Biochemist: The target is acyl-coenzyme A thioesterase THEM4, from Bacteria candidate phyla.

Target sequence: MCFCCGPRNPVGLKLTFETLPDGRMRTYWTPRPEHQGFKEIVHGGLVATLMDEVMIRLLHALGIRAVTAELSTRFLRPLRTGKRYRFESRLLEDKGRVVTAEAEGFDEESGERVARGSAKCVRVRGPSAS

Starting antibody Fv, numbered sequentially along each chain: VH: DVKLVESGGGLVKLGGSLKLSCAASGFTLNKNFMSWVRQTPEKRLELVAVIYDRDDRTYYPDTVKGRFTISRDNAQNTLYLQMSSLKSEDTALYYCARIDTRLGGAFDYWGQGTTLTVSS VL: DVVMTQTPLSLPVSLGDQASISCRSSQSLSYNKGNGFLHWYLQKPGQSPKLLIYKASNRFSGVPDRFSGSGSGTDFTLKISRVEAEDLGVYFCSQSLFKSPTFGGGTKLEIK

Backbone model:
């Protein structure tokens, strides 16, 4: 029942993720009308959710178990419900306990950047050796 | 139907240059990661170059960096590999291959290849 | 670069046998079982490589169900439940999780 990717969550975003050859993570999102904050304009908190999710999914794919401690999002252009957007993340730095990533959002049709951001994530130690 | 057709291979002297072409149909090159992969006489497969979807960034392994240039002409839907300072170890069958990010970055379609032979 | 190691290098079989090919990576390619950034290709004699299995366990379009992939982390396996003549050729694994895709050295499936 995950909000971002859970197939059974009736209000979920149902995101799917692609790993790119250069190590970036990508997801696509077409916001629905219920995702608006103003008429036809996507709620800014949901944009931040996309940014966080695409960065955390990247870390997970790299075998890094971490939680977001700080999320920074700059909104460059309003997102519209019904339009297709592309969100991409990359690893910036792995300092052991702290891992940083960045993300960008794009209008898939025009190619214009609509958001950019970064996260500081803190590694959660697991039972795995080495 | 996705189709990739390489051309431009041949016999070239050490230190020489050659440009390979790959005509693509059934999809838009600009929307896809595209690559050149070579198969050596020992039958090993090696990535030679990648051009990124949407923003024309490129990647080259160290073995060819500075000598090879991947490019594309979106109007002609054609991918290129410009090779220079050719060495004997560049002798191989060169494939044009599409990288499909929805398949986790697999090479989902390959051309039939064009042969480069570098002679002394 | 991520080094991909295939074993065996040659796999002689009789038609109808089960075949199993291993691929090991120098770095982890997945977080979960059966979900890896590891792909399998078949190159039949005189042909270009063709995609068989993507993301460790997913059959590409048109691939018979006698082919199956499994594994996670650094260890991956391709199985053929009943080998047919059309399955003969060289099998390659590759990884796509990191910057530069790399290939295994190949496993030649051939008749005893």

Structural biologist: Every structure and outcome here comes from prediction, with no binding measured.

Biochemist: Take H:A106R + L:Y31E, with H: and L: marking the heavy and light chains and target residues left unprefixed. Is it beneficial, detrimental or neutral?

Structural biologist: Detrimental, by prediction. H:A106 in CDR-H3 makes no lasting contact, while L:Y31 in CDR-L1 rests against H60, G63 and R65. The variant has no reliable docking pose, so its contacts are unknown. Losing the aromatic ring or adding a long, charged arginine could be responsible, and this pair cannot separate them.

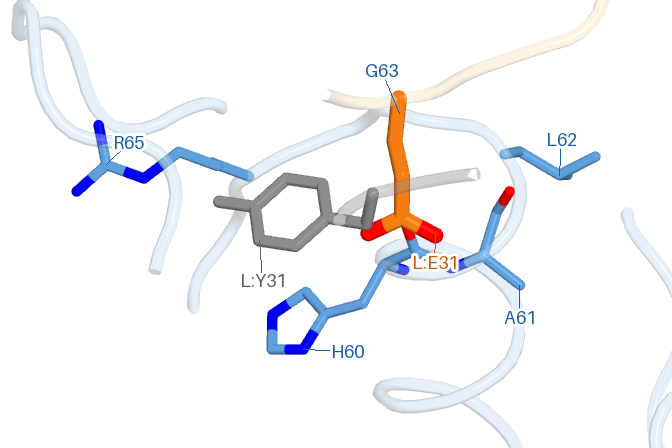
L:Y31E near target H60, G63 and R65, with the old side chain gray, the new one orange and target residues blue. The close-ups each come from a single predicted structure, whose polar contacts are dashed; a bond that most other predictions lack is treated as absent in the text.

Biochemist: Does H:G104L sacrifice binding strength?

Structural biologist: Yes, the predicted loss is large. H:G104 in CDR-H3 has no consistent contact with the target, yet leucine there leaves the model unsure how the proteins meet. Glycine fits tight spaces and allows backbone angles that other residues disfavor, so the loop may depend on either property.

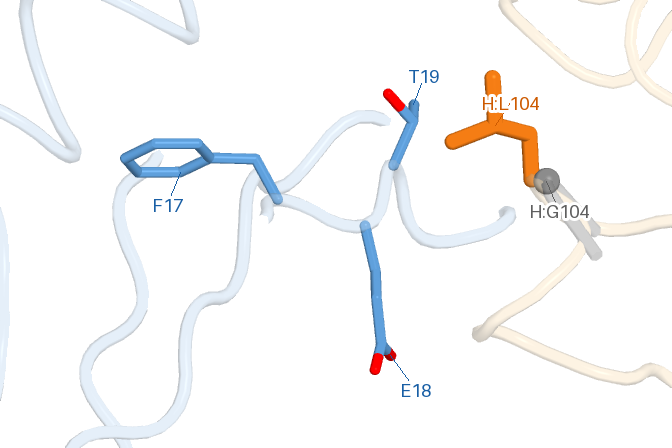
H:G104L laid onto the earlier design's pose, beside target F17, E18 and T19.

Biochemist: How does H:G104Y + L:Y31W compare with the best design so far?

Structural biologist: It probably underperforms by a wide margin. Tryptophan keeps an aromatic ring where L:Y31 meets H60, G63 and R65, but no dependable pose emerges to show whether it fits. I suspect the bulk at H:104, given the leucine result, though the tryptophan may contribute.

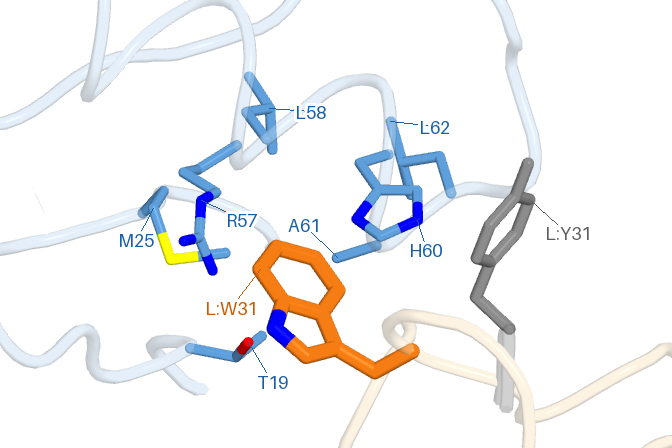
L:Y31W laid onto the earlier design's pose, near target R57, L58, H60, A61 and L62.

Biochemist: Would H:R57S + L:Y31E hurt the binder's grip?

Structural biologist: No, predicted binding holds about steady. H:R57 in CDR-H2 sits near the target's R24, positive against positive, and serine removes that pairing without adding a contact. Glutamate at L:31 still touches H60 but loses G63 and R65. Relief of repulsion may offset the lost packing. The starting design stays the best so far.

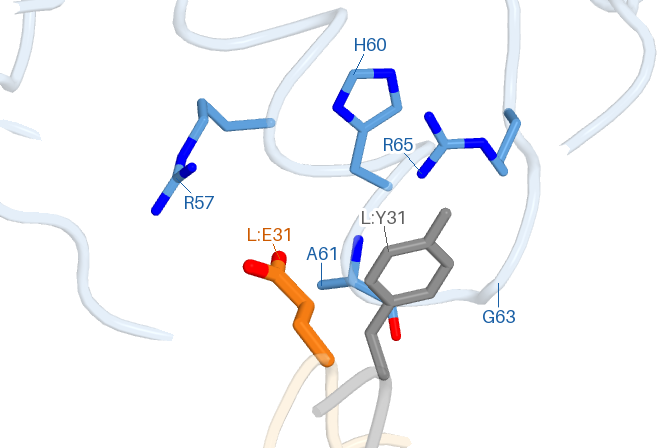
L:Y31E with target R57, H60, A61, G63 and R65.

Biochemist: Which label fits L:L97I: beneficial, detrimental or neutral?

Structural biologist: Neutral, as modelled. L:L97 in CDR-L3 only grazes T19, G23 and A61. Isoleucine, the same size but branched closer to the backbone, makes no persistent contact. There was presumably little to lose.

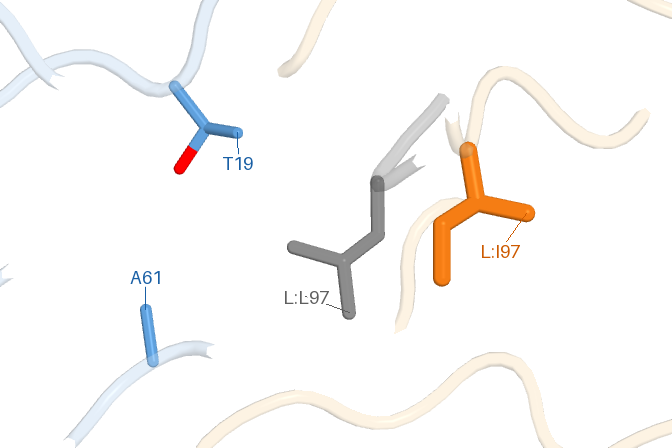
L:L97I beside target T19 and A61.

Biochemist: Is any strength given up with L:L97M?

Structural biologist: Yes, the prediction is weaker. Leucine's light touch on T19, G23 and A61 gives way to an uncertain pose. Methionine is also hydrophobic, but more flexible, and the contacts don't explain why it fares worse than isoleucine.

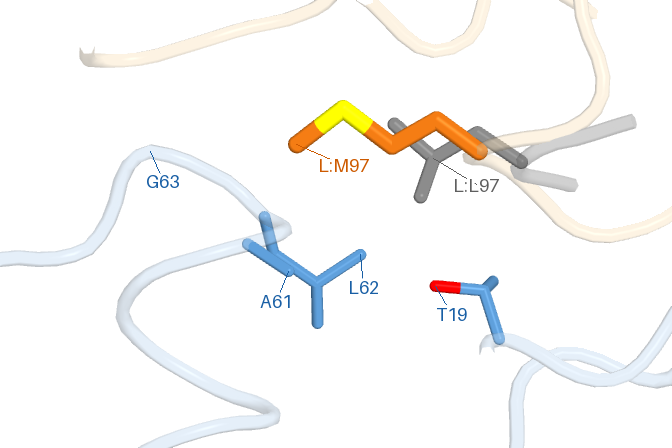
L:L97M with target T19, A61, L62 and G63.

Biochemist: How does L:Y31E alone measure up against the best design so far?

Structural biologist: It probably falls short. Tyrosine's packing on H60, G63 and R65 is replaced by no trustworthy pose, even though a negative charge near R65 sounds attractive. The broad ring seems more useful here than the charge. That also hints that H:R57S compensated in the earlier pair, although it has no test of its own.

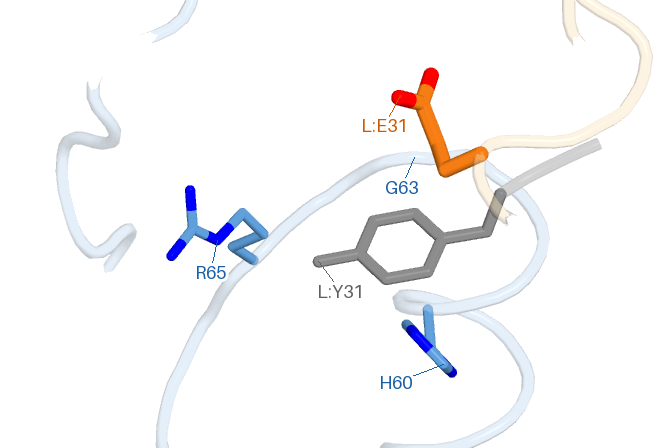
L:Y31E laid onto the earlier design's pose, near target H60, G63 and R65.

Biochemist: Would L:K33M + L:F37S weaken the hold on the target?

Structural biologist: No, it is predicted to improve it, and this becomes the best design so far. Both positions are in CDR-L1. Neither lysine nor methionine at L:33 makes a steady contact, and serine at L:37 gives up phenylalanine's packing on T19, so the contacts don't account for the gain. Removing a positive charge may suit this arginine-rich surface, or a smaller side chain may let the target settle closer. Neither replacement can take the credit alone.

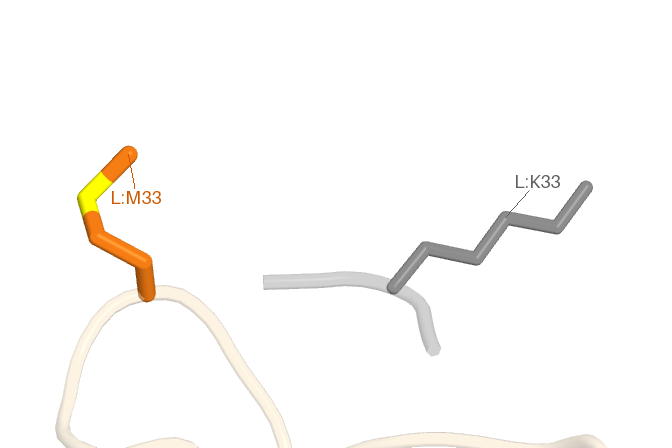
L:K33M with the old binder laid onto the new pose and no target residue near enough to draw.

Biochemist: On that new background, is H:R54T beneficial, detrimental or neutral?

Structural biologist: Strongly detrimental in the prediction. H:R54 in CDR-H2 forms a salt bridge with E108, hydrogen-bonds to Y28 and packs against R86. Threonine is probably too short for those jobs, and the pose becomes unreliable. The arginine does lie near the like charges of R26 and R86, but its favorable contacts appear to outweigh that cost.

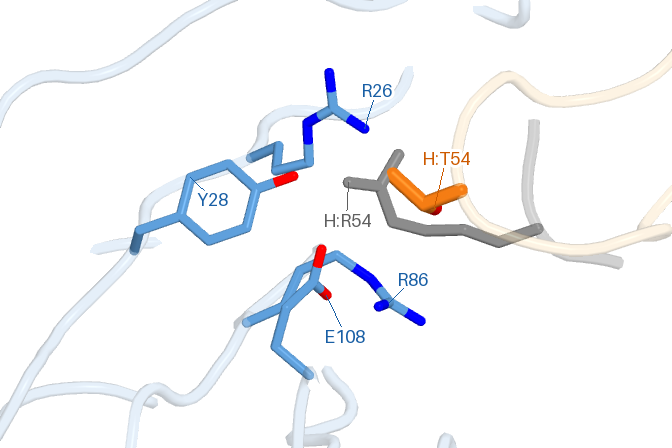
H:R54T with target R26, Y28, R86 and E108.

Biochemist: Does H:I99P cost binding strength?

Structural biologist: Yes, a great deal, by prediction. H:I99 in CDR-H3 only brushes P21 in this design, yet proline leaves no convincing pose. So faint a contact hardly explains that. Proline restricts the backbone and lacks an amide hydrogen, so it may distort the loop from its base.

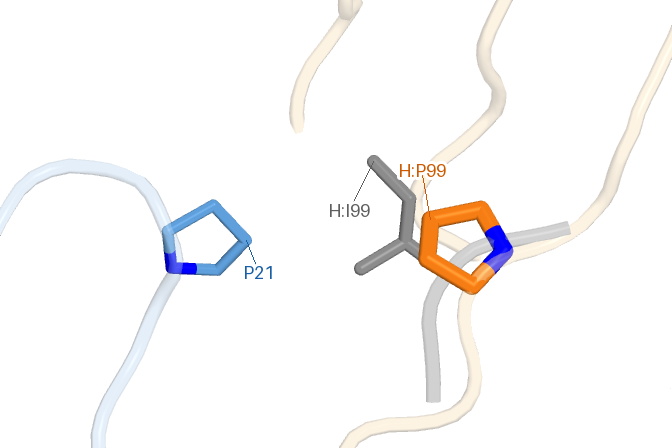
H:I99P beside target P21.

Biochemist: Where does H:G105S stand against the best design so far?

Structural biologist: It probably outperforms it, and it is carried forward. H:G105 in CDR-H3 had no stable contact, whereas serine hydrogen-bonds to the backbone of T19 and packs on P21. L:S37 also gains a hydrogen bond to T19. A small hydroxyl seems well suited to this strand, where it can reach a backbone partner without needing much room.

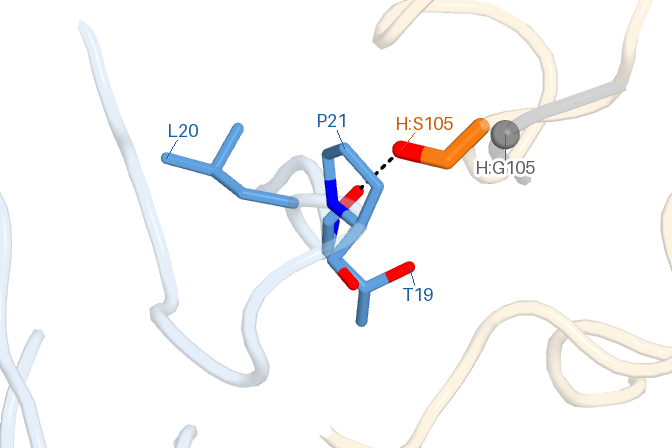
H:G105S with target T19, L20 and P21.

Biochemist: Would L:S37K hurt the grip?

Structural biologist: Yes, it is expected to weaken binding. Serine's hydrogen bond to T19 becomes simple packing by lysine. CDR-L3 suffers too, as L:L97 loses its packing on T19 and L:F98 its packing on L62. The longer, charged side chain may push the light chain out of position, so serine stays.

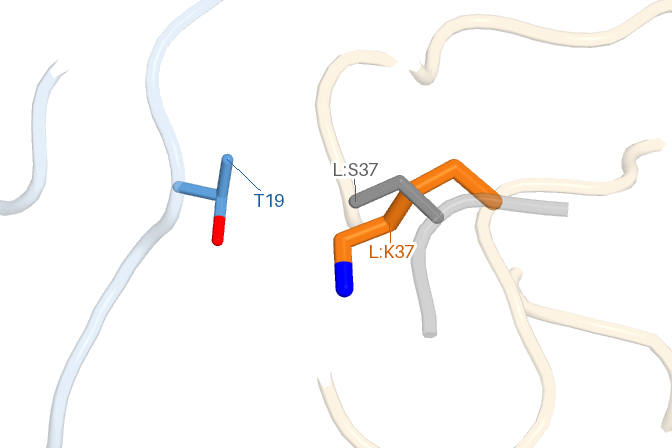
L:S37K beside target T19.

Biochemist: How would you label L:L97F?

Structural biologist: Beneficial, as computed, making it the best design so far. Leucine packs on T19 and A61 in this background. Phenylalanine keeps both, adds G23, L58 and L62, and the residue forms a backbone-to-backbone hydrogen bond with G23. Its rigid ring seems to span the space between the target's strands and helix, which neither isoleucine nor methionine was seen to do in the starting background. The gain comes despite L:Y31 losing its packing on L62 and G63, and L:S37 its hydrogen bond to T19.

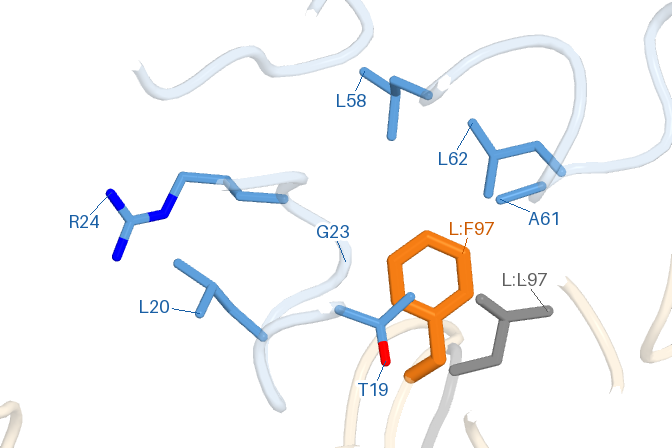
L:L97F among target T19, G23, L58, A61 and L62.

Biochemist: Does L:L29F + L:S30D sacrifice any strength?

Structural biologist: No, predicted strength is roughly preserved. Neither original CDR-L1 residue engages the target consistently. Phenylalanine at L:29 doesn't either, and aspartate at L:30 only skims H60, A61 and G63. Such glancing contact apparently adds little, and the pair is not kept.

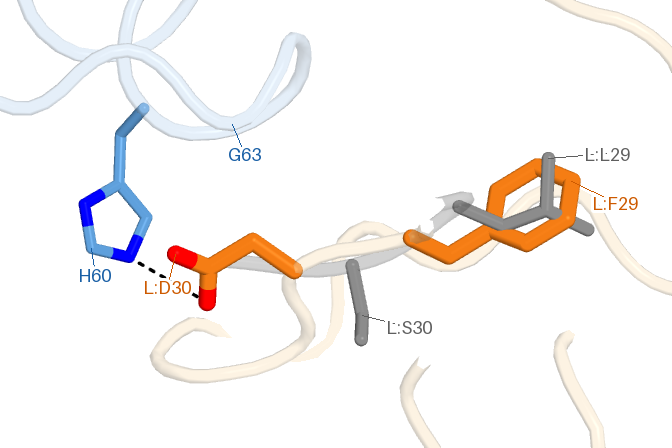
L:L29F + L:S30D near target H60 and G63.

Biochemist: How does L:N32S compare with the best design so far?

Structural biologist: It probably matches it. This exchanges one small polar residue for another in CDR-L1, and neither holds a contact with the target. Asparagine stays.

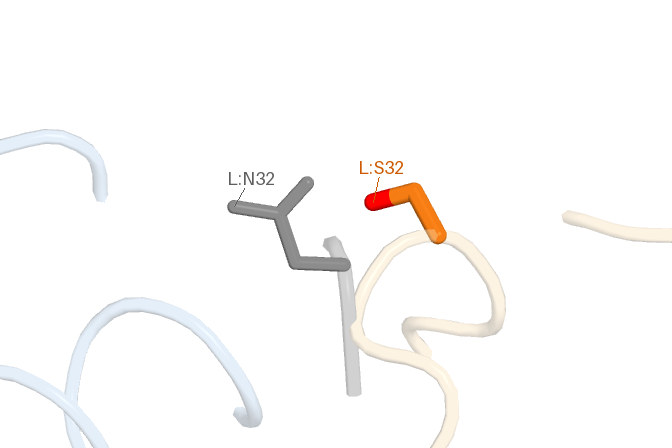
L:N32S, with no target residue close enough to draw.

Biochemist: Would H:D53W loosen the binder's hold?

Structural biologist: Yes, the model has it much weaker. H:D53 in CDR-H2 forms a salt bridge with R26, and with tryptophan there is no credible pose. The replacement both removes the charge and adds a large ring beside H:R54, so either could be the cause.

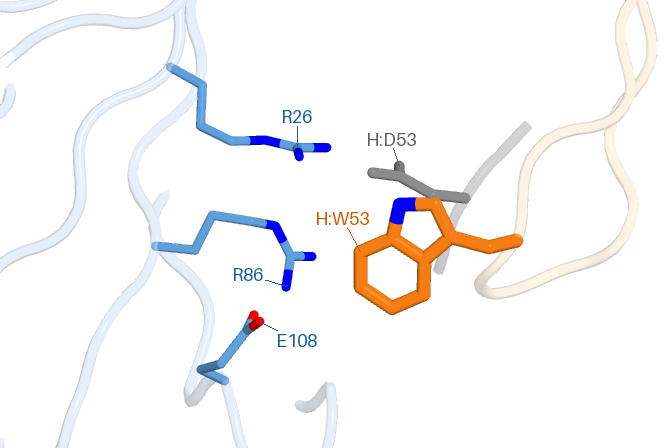
H:D53W laid onto the earlier design's pose, near target R26, R86 and E108.

Biochemist: And is H:D53V beneficial, detrimental or neutral?

Structural biologist: Heavily detrimental, by prediction, again without a settled pose. Valine is close to aspartate in size but cannot pair with R26. With both a small and a large uncharged residue faring so poorly, the lost salt bridge is the likeliest shared cause.

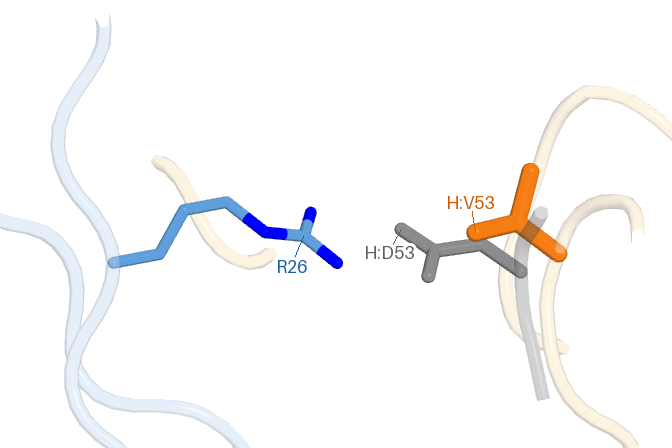
H:D53V laid onto the earlier design's pose, beside target R26.

Biochemist: Which design comes out best overall?

Structural biologist: The one carrying H:G105S + L:K33M + L:F37S + L:L97F. It is predicted to be far better than the start, with a confidently modelled interface.

Final sequence: VH: DVKLVESGGGLVKLGGSLKLSCAASGFTLNKNFMSWVRQTPEKRLELVAVIYDRDDRTYYPDTVKGRFTISRDNAQNTLYLQMSSLKSEDTALYYCARIDTRLGSAFDYWGQGTTLTVSS VL: DVVMTQTPLSLPVSLGDQASISCRSSQSLSYNMGNGSLHWYLQKPGQSPKLLIYKASNRFSGVPDRFSGSGSGTDFTLKISRVEAEDLGVYFCSQSFFKSPTFGGGTKLEIK

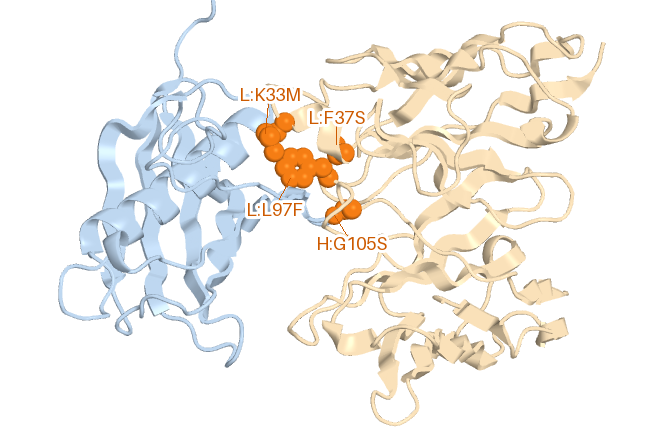
The whole final complex, with the target pale blue, the binder pale orange and side chains that differ from the start as orange spheres.

Biochemist: What does this target want from a binder?

Structural biologist: The predictions favor complementary charges at the patch formed by R26, Y28, R86 and E108: aspartate at H:53 for R26, and arginine at H:54 to reach E108 and Y28.

Along the strand and turn from E18 to D22, they favor hydrogen bonds backed by close packing. H:T101 bonds to E18, a small serine at H:105 to the T19 backbone, and H:Y52 to D22, while H:F33, H:I99 and L:P101 gather around P21.

Toward the helix, they favor hydrophobic side chains, above all phenylalanine at L:97, which bridges T19 and G23 to L58, A61 and L62. L:F98 also rests on L62, and in the final design L:M33 packs on the target's R57. Methionine at L:33 and serine at L:37 are supported as a pair.

They argue against bulk in place of H:G104, proline at H:99, lysine at L:37, and giving up the charged side chains of H:D53 or H:R54. On the starting background, they also disfavor methionine at L:97 and glutamate alone at L:31.